Client: The target is the ribonuclease P protein component from a Bacillota bacterium.

Its sequence: MKREFRILKHEEFREILSESPFEKSSCFVIHFRKNGNGKLRIGINVGKRNGGAVTRNKIKRQIRNIVSLHFDFAKPLDLIILVRPTYSPSLYRNAEEELKGLWTKIGERNFEKENEH

My starting nanobody: QVQLVESGGGVVQPGRSLRLSCAASGSTFSDLTMGWYRQAPGKQRELVASIGRSGSRKNYADSVKGRFTISRDNSKNTMYLQMNSLKPEDTAVYYCYARAVTEDEDGFYSVYDYWGQGTQVTVSS

Folding the sequences together gives this model.
């Protein structure tokens, strides 16, 4: 996932998390907002309850891979993905299905009207 | 961790005004996104108004636009809802709401929602 599609700044995470709606699943919470950038931007946050630094970095890589495969990078959304304590790297296939489902719900909430004309 | 206390509710006639206050403690007030929700009997709790951390970003439910004004005074740790031209349909319990975003020493973000106990507003002749 290219750096231009990443949210890296602390202040942007805080801004999105403080004001934006969310969708949740067993392992993830995704806060989302429309943006004016014409592209998808993704921030990933993993807590110490998910494991040590090596494990948390592996989780981030797994989530970036799933997003790269299944999310539409042309959608003008900022997403913050919070990884819940229930996730571990062994759940990758479940994570793939959960993130795809959340992406569908978020798309319905933000772009459903575009399909009507 | 954050405590919210509403005040200013009461019984008023249609067309009159009330001002609700919400005092916050237990966190840095200027870091909170805040708002007012209401719940009428037999209905779901609904957003009335929200206000960003600095006070410049405000949102209102369509049913209250032009009648209600949300504000905050960060020096007094207090949020307000000025409610003008009250209608019987505004009768509800009004709840103060806050959202805090925290970051731990490892850079993990947590989002916490806090609720007051509510204050009754009754608009009746």
């Amino acid at each position: 996932m290219k750096r231009e599609f990443r949210i890296l700044k602390h202040e942007e995470f805080r801004e999105i998390l403080s004001e934006s709606p969310f969708e949740k699943s067993s392992c993830f919470v995704i806060h989302f907002r429309k943006n004016g950038n014409g592209k998808l931007r993704i921030g990933i946050n993993v807590g110490k309850r998910n494991g040590g630094a090596v494990t948390r970095n592996k989780i981030k890589r797994q989530i970036r891979n799933i997003v790269s495969l299944h999310f539409d990078f042309a959608k003008p959304l900022d997403l913050i993905i919070l990884v819940r304590p229930t996730y571990s790297p062994s759940l990758y296939r479940n994570a793939e299905e959960e993130l795809k489902g959340l992406w569908t719900k978020i798309g319905e909430r933000n772009f459903e009207k575009e399909n009507e004309h | 961790q954050v405590q919210l206390v509403e005040s200013g509710g009461g019984v008023v006639q249609p067309g009159r005004s009330l001002r609700l206050s919400c005092a916050a403690s237990g966190s840095t007030f200027s870091d909170l996104t805040m708002g007012w929700y209401r719940q009428a009997p037999g209905k779901q709790r609904e957003l009335v108004a929200s206000i960003g951390r600095s006070g410049s970003r405000k949102n209102y439910a369509d049913s209250v636009k032009g009648r209600f004004t949300i504000s905050r005074d960060n020096s007094k740790n207090t949020m307000y809802l000025q409610m003008n031209s009250l209608k019987p349909e505004d009768t509800a319990v009004y709840y103060c709401y806050a959202r805090a975003v925290t970051e731990d020493e490892d850079g993990f973000y947590s989002v916490y929602d806090y609720w007051g106990q509510g204050t009754q507003v009754t608009v009746s002749s």

Where is the site?

Consultant: It spans a helix carrying target residues His10 to Glu19, neighbouring strands with Asn45 and Leu82, and the stretch around Lys48. The nanobody reaches it with all three binding loops, chiefly CDR3. Numbering is sequential along each chain, not an antibody scheme. All structures and binding effects here are computed, not measured. Each step modifies the best design so far, the reference.

Client: How would you classify E105S, D106G and F108Y: enhancing, neutral or detrimental?

Consultant: Strongly enhancing, by prediction. In CDR3, Ser105 gives up a salt bridge to target Lys48, but Gly106 forms a backbone-to-backbone hydrogen bond with it, perhaps helped by glycine's flexibility. Phe108 lay against target residues 45 to 47, whereas Tyr108 reaches Gly47, Leu82, Val83 and Arg84. The swaps share the credit and enter the reference.

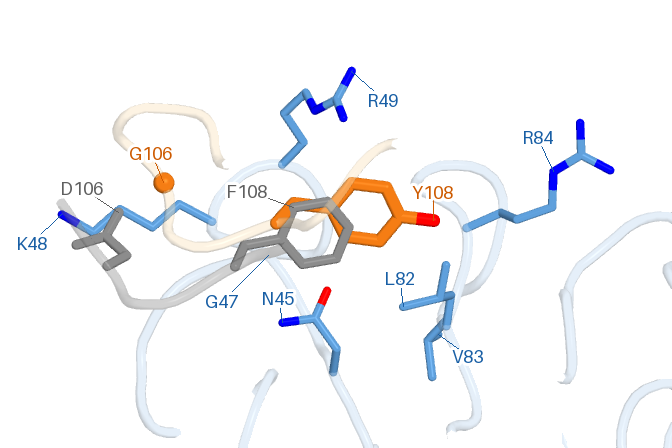
F108Y and D106G near target Lys48 and Leu82, with old side chains gray, new ones orange and target residues blue. Throughout, dashed lines are the polar contacts of just the one model drawn; only those that persist from model to model count as bonds in the text.

Client: Do T33S, R53Y and S110H hurt binding?

Consultant: No, they are predicted to help. In CDR2, Arg53 sat near target Arg14; Tyr53 instead rests against Arg14 and Ser18, plausibly relieving repulsion. In CDR1, Ser33 hydrogen-bonds to the target's Ser18 backbone, and Asp31 gains a salt bridge to Arg14. Binder position 110 makes no lasting contact either way. All three swaps carry forward.

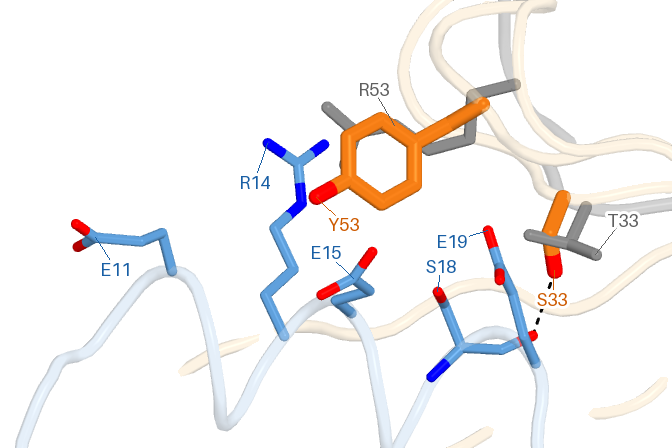
R53Y and T33S beside target Arg14 and Ser18.

Client: Should I expect R99Y, Y108W and Y109K to leave binding intact, or change it?

Consultant: Expect a change, much for the worse. In the reference's CDR3, Arg99 hydrogen-bonds to the target backbone at Leu17 and Ser20, while Tyr109 nestles among target His10, Phe13, Leu17, Asn45 and Leu82. The variant cannot be placed reliably, so its contacts are unknown.

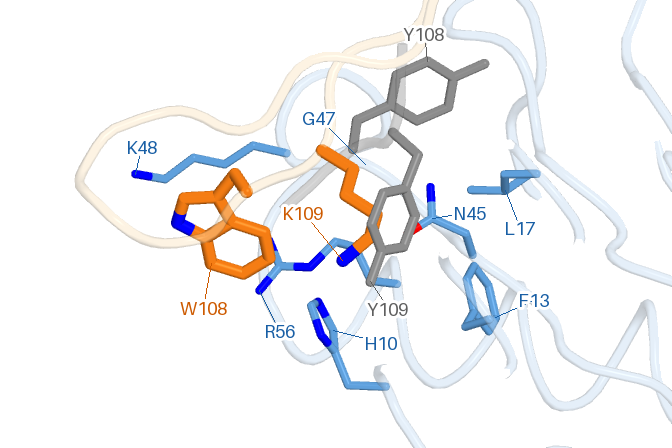
Y109K and Y108W with target Phe13, Leu17 and Lys48.

Client: Would Y108N and Y109I tighten or loosen the grip?

Consultant: Loosen it, in the model. Asn108 touches target Gly47 instead of residues 82 to 84. Ile109 keeps target Leu17, Asn45 and Leu82 but loses His10 and Phe13. Both smaller side chains cover less surface, and either could be responsible.

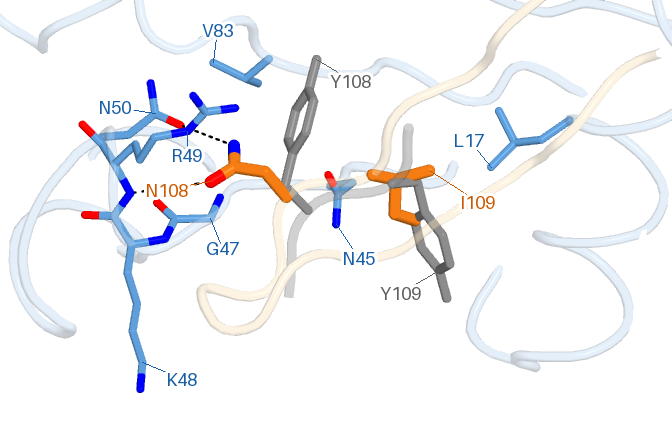
Y109I and Y108N near target Leu17, Asn45 and Gly47.

Client: Do R99N and G106A compromise binding relative to the reference?

Consultant: Yes, predicted binding suffers badly, and the nanobody sits differently. Asn99 loses arginine's hydrogen bonds to the target backbone, perhaps for lack of reach, and only grazes target Phe22 and His31. Ala106 loses the backbone bond to target Lys48.

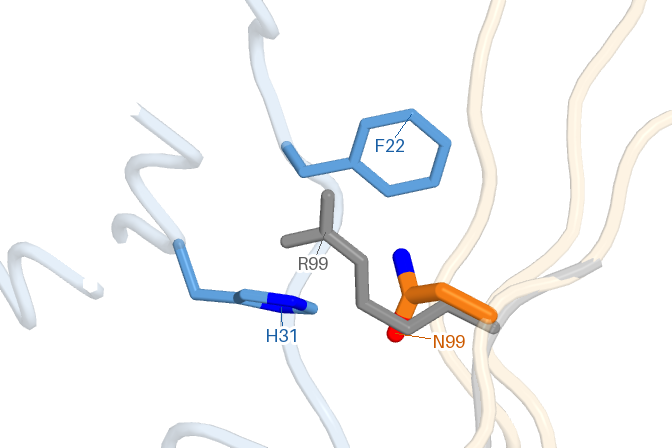
R99N near target Phe22 and His31, with the old binder laid onto the new pose.

Client: In your opinion, do S33R, R57K and Y109S push affinity up or down?

Consultant: Far down, by prediction, with no dependable arrangement emerging. Serine presumably cannot fill the space of binder Tyr109, and arginine may crowd the spot where binder Ser33 met target Ser18.

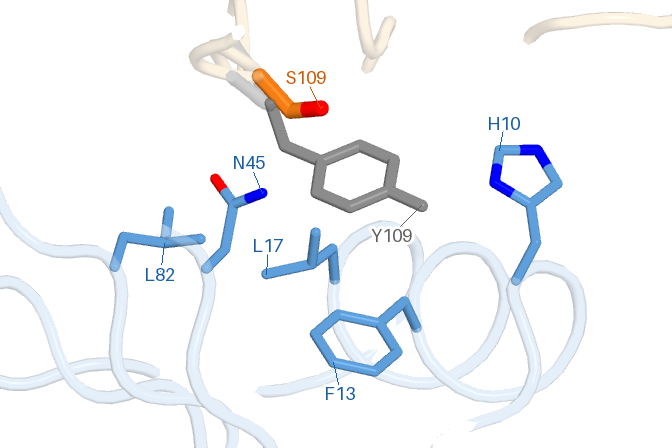
Y109S laid onto the reference pose, among target Phe13, Leu17 and Leu82.

Client: Are G52F, R57V and S105D enhancing, neutral or detrimental?

Consultant: Neutral, as computed, so the reference stays. Val57 drops Arg57's salt bridges to target Glu15 and Glu19. Possibly in compensation, binder Lys58 pairs with Glu19, and Phe52 presses against it where glycine hardly reached. Binder Asp105 finds no steady partner.

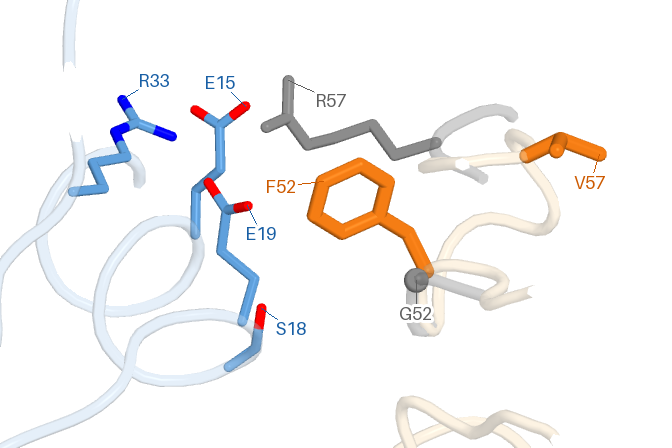
R57V and G52F beside target Glu15 and Glu19.

Client: Do D31Y, S105E and Y109D hurt binding?

Consultant: Yes, severely in the prediction, which yields no trustworthy complex. The swaps remove the acid that paired with target Arg14 and put a charge where binder Tyr109 met the greasy target residues Phe13 and Leu17. Either could be costly.

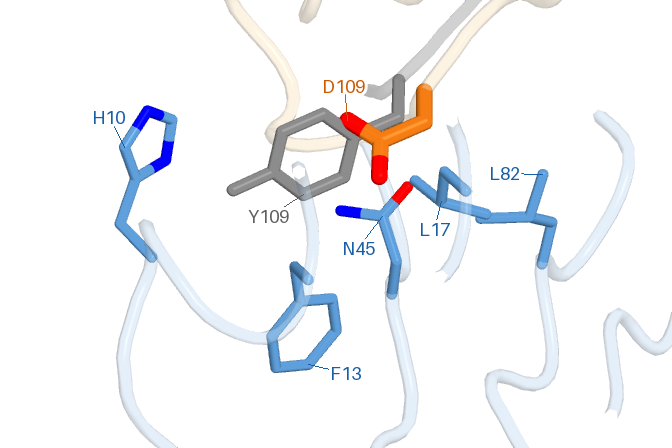
Y109D laid onto the reference pose, near target Phe13 and Leu17.

Client: Should Y53W and Y109N leave binding intact, or change it?

Consultant: Expect it to worsen greatly. There is no credible placement to inspect, but small, polar Asn109 seems ill suited to tyrosine's largely hydrophobic seat. Trp53 might also fit less well than tyrosine against target Arg14 and Ser18.

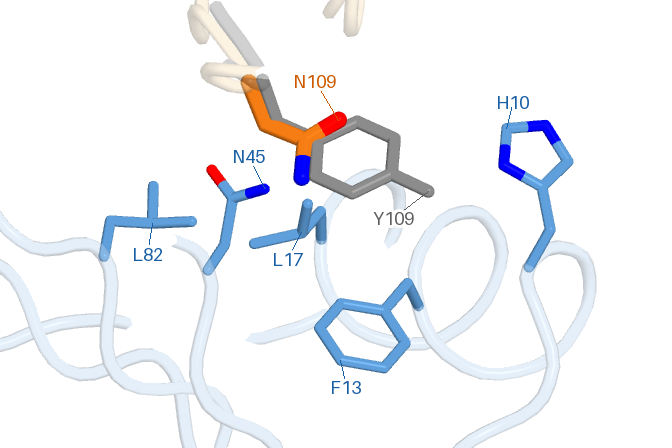
Y109N laid onto the reference pose, near target Phe13, Leu17 and Asn45.

Client: Would R99Q, E103Y and Y108H tighten or loosen the grip?

Consultant: Loosen it considerably, with a different modelled pose. Gln99 bonds to target His31 instead of the Leu17 and Ser20 backbone, and His108 makes only glancing contacts. Tyr103 leans on target His10, which glutamate merely brushed, but that does not rescue the set.

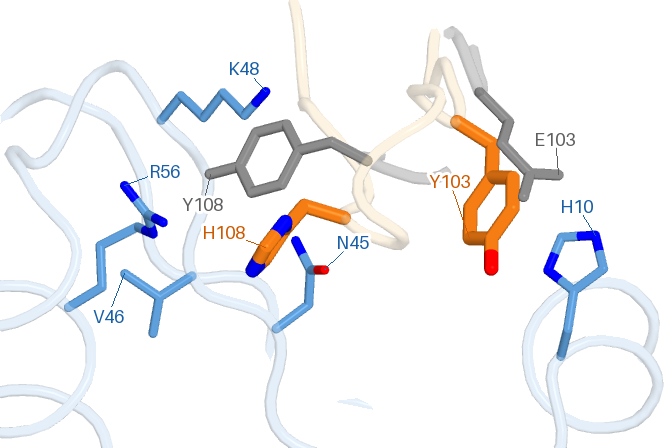
Y108H and E103Y near target His10 and Asn45, with the old binder laid onto the new pose.

Client: Do R57D, G106A and Y109L compromise binding?

Consultant: No, they roughly match the reference in prediction, and it stays. Leu109 loses target His10 and Leu82 but retains Phe13, Leu17 and Asn45. Asp57 faces target Glu15 and Glu19 with like charge, suggesting those salt bridges are dispensable. Ala106 keeps its bond to target Lys48, which casts suspicion on R99N in their earlier pairing.

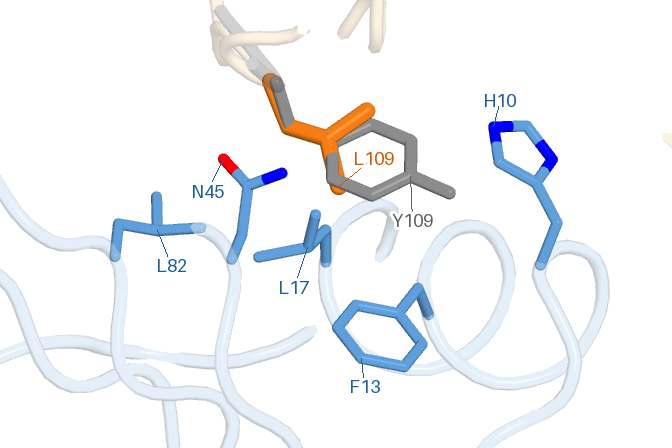
Y109L among target Phe13, Leu17 and Asn45.

Client: Do you think R57A and G106Y push affinity up or down?

Consultant: Neither direction, the model suggests, so they are not adopted. Ala57 forfeits its salt bridges, while Tyr106 preserves the backbone bond to target Lys48 and adds packing and a hydrogen bond with Arg49. These effects may cancel, or both may be small.

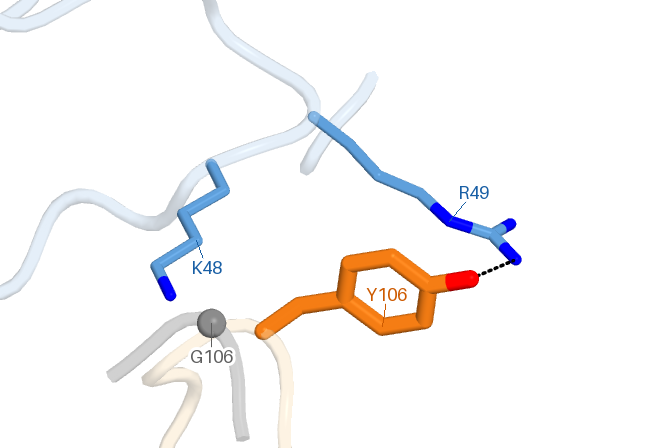
G106Y beside target Lys48 and Arg49.

Client: How do you classify R99K with Y108S?

Consultant: Highly detrimental to predicted affinity. Lys99 keeps the bond to target Ser20 but loses the one to Leu17, and Ser108 gives up the ring's packing on target residues 82 to 84. Charge alone may not replace arginine's forked hydrogen-bonding group, though the lost ring could matter as much.

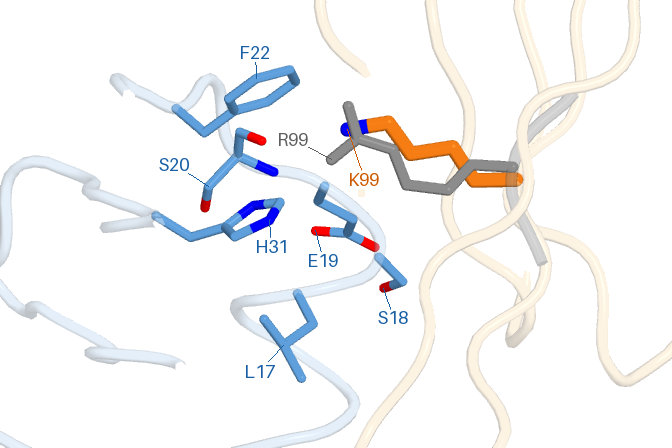
R99K near target Leu17, Ser18 and Ser20.

Client: Do S54T, E103R and Y109P hurt binding?

Consultant: No, computed binding is essentially unchanged, and so is the reference. Pro109 loses tyrosine's hydrogen bonds but still offers a nonpolar surface to target Leu17, Asn45 and Leu82. Binder Arg103 now bonds to target Asn45, and binder Asp104 pairs with target Arg49, perhaps compensating. Binder position 54 remains out of steady contact.

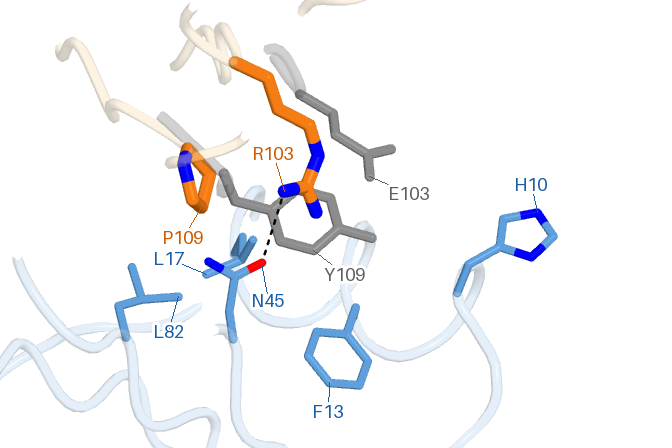
Y109P and E103R near target Leu17, Asn45 and Leu82.

Client: Should I expect A100L and E103Y to leave binding intact, or change it?

Consultant: Expect a change for the better; both join the reference. Tyr103 settles against target His10, which Glu103 scarcely touched. Binder position 100 has no steady contact before or after, though leucine might shape CDR3. Binder Tyr108 also shifts from target residues 82 to 84 toward Arg49 and Asn50. Neither swap can take sole credit.

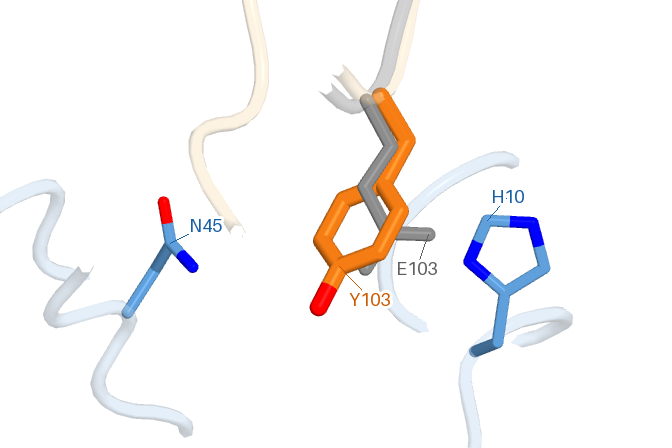
E103Y with target His10 and Asn45.

Client: Would D31W, Y53G and Y109K tighten or loosen the grip?

Consultant: Loosen it sharply, by prediction, leaving no convincing pose. Binder Asp31 and Tyr53 both engaged target Arg14, and both are gone, while lysine again brings a charge to the hydrophobic seat of binder position 109.

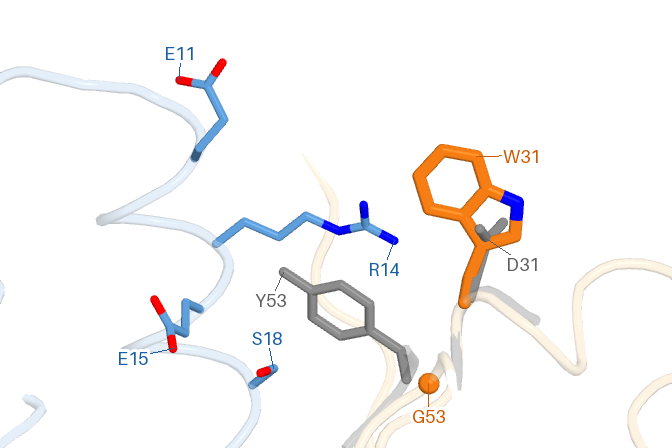
D31W and Y53G laid onto the reference pose, near target Arg14 and Ser18.

Client: Do R57K and Y109F compromise binding relative to the reference?

Consultant: No, they are predicted to match it, without replacing it. Lys57 keeps the salt bridge to target Glu19 but not Glu15. Phe109 loses the hydrogen bond to target His10 yet still lies against His10, Phe13, Leu17 and Asn45, so tyrosine's hydroxyl appears optional.

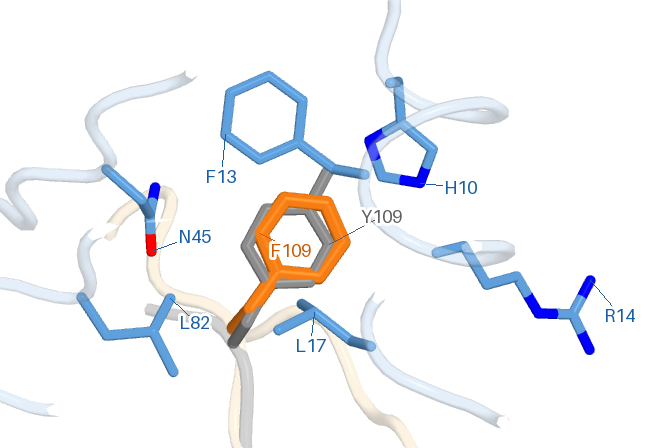
Y109F among target His10, Phe13 and Leu17.

Client: What is your view of R57I and V101Y: affinity up or down?

Consultant: Steeply down, as modelled, with no reliable placement. Binder Val101 fitted against target Leu17 and Ser18, where tyrosine may be too bulky. Since binder position 57 accepted valine, alanine and aspartate, V101Y is the likelier cause.

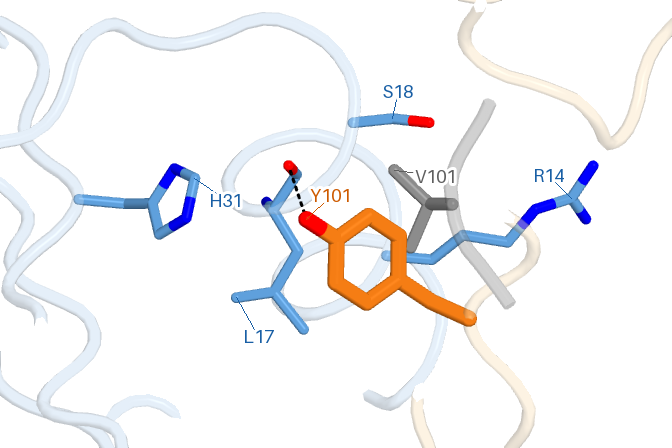
V101Y near target Arg14, Leu17 and Ser18.

Client: Which design comes out best overall?

Consultant: The one carrying T33S, R53Y, A100L, E103Y, E105S, D106G, F108Y and S110H. It is predicted to bind far better than the start, with a confidently modelled interface.

Its sequence: QVQLVESGGGVVQPGRSLRLSCAASGSTFSDLSMGWYRQAPGKQRELVASIGYSGSRKNYADSVKGRFTISRDNSKNTMYLQMNSLKPEDTAVYYCYARLVTYDSGGYYHVYDYWGQGTQVTVSS

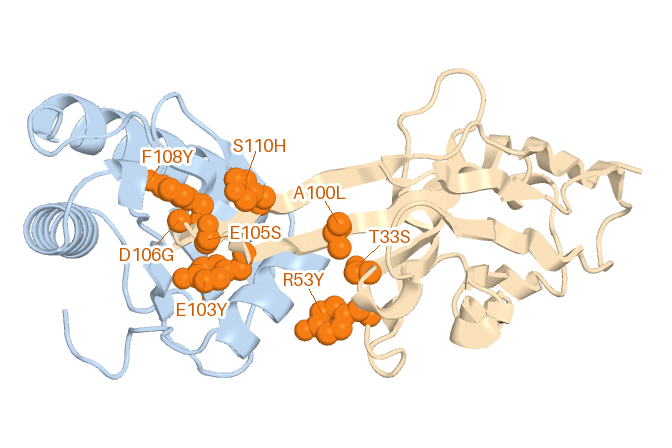
The whole final complex, target pale blue and binder pale orange, with side chains that differ from the start as orange spheres.

Client: So what does this target want from a binder?

Consultant: Swaps always came in groups, so single-position lessons are inferences. The predictions favor a CDR3 with arginine at 99 to bond the target backbone, compact valine at 101, and tyrosine at 108. Position 109 needs a hydrophobic side chain near target Leu17: tyrosine, phenylalanine, leucine and even proline appear in designs that hold their ground, although isoleucine falls short alongside Y108N.

They also favor binder Tyr103 against target His10, together with Leu100, and a backbone bond from binder position 106 to target Lys48. Around target Arg14 and Ser18, they prefer the binder's acidic Asp31, small Ser33 and aromatic Tyr53. Binder position 57 seems permissive despite its salt bridges. They argue against charged or small polar residues at 109, bulk at 101, shrinking Tyr108, and replacing Arg99.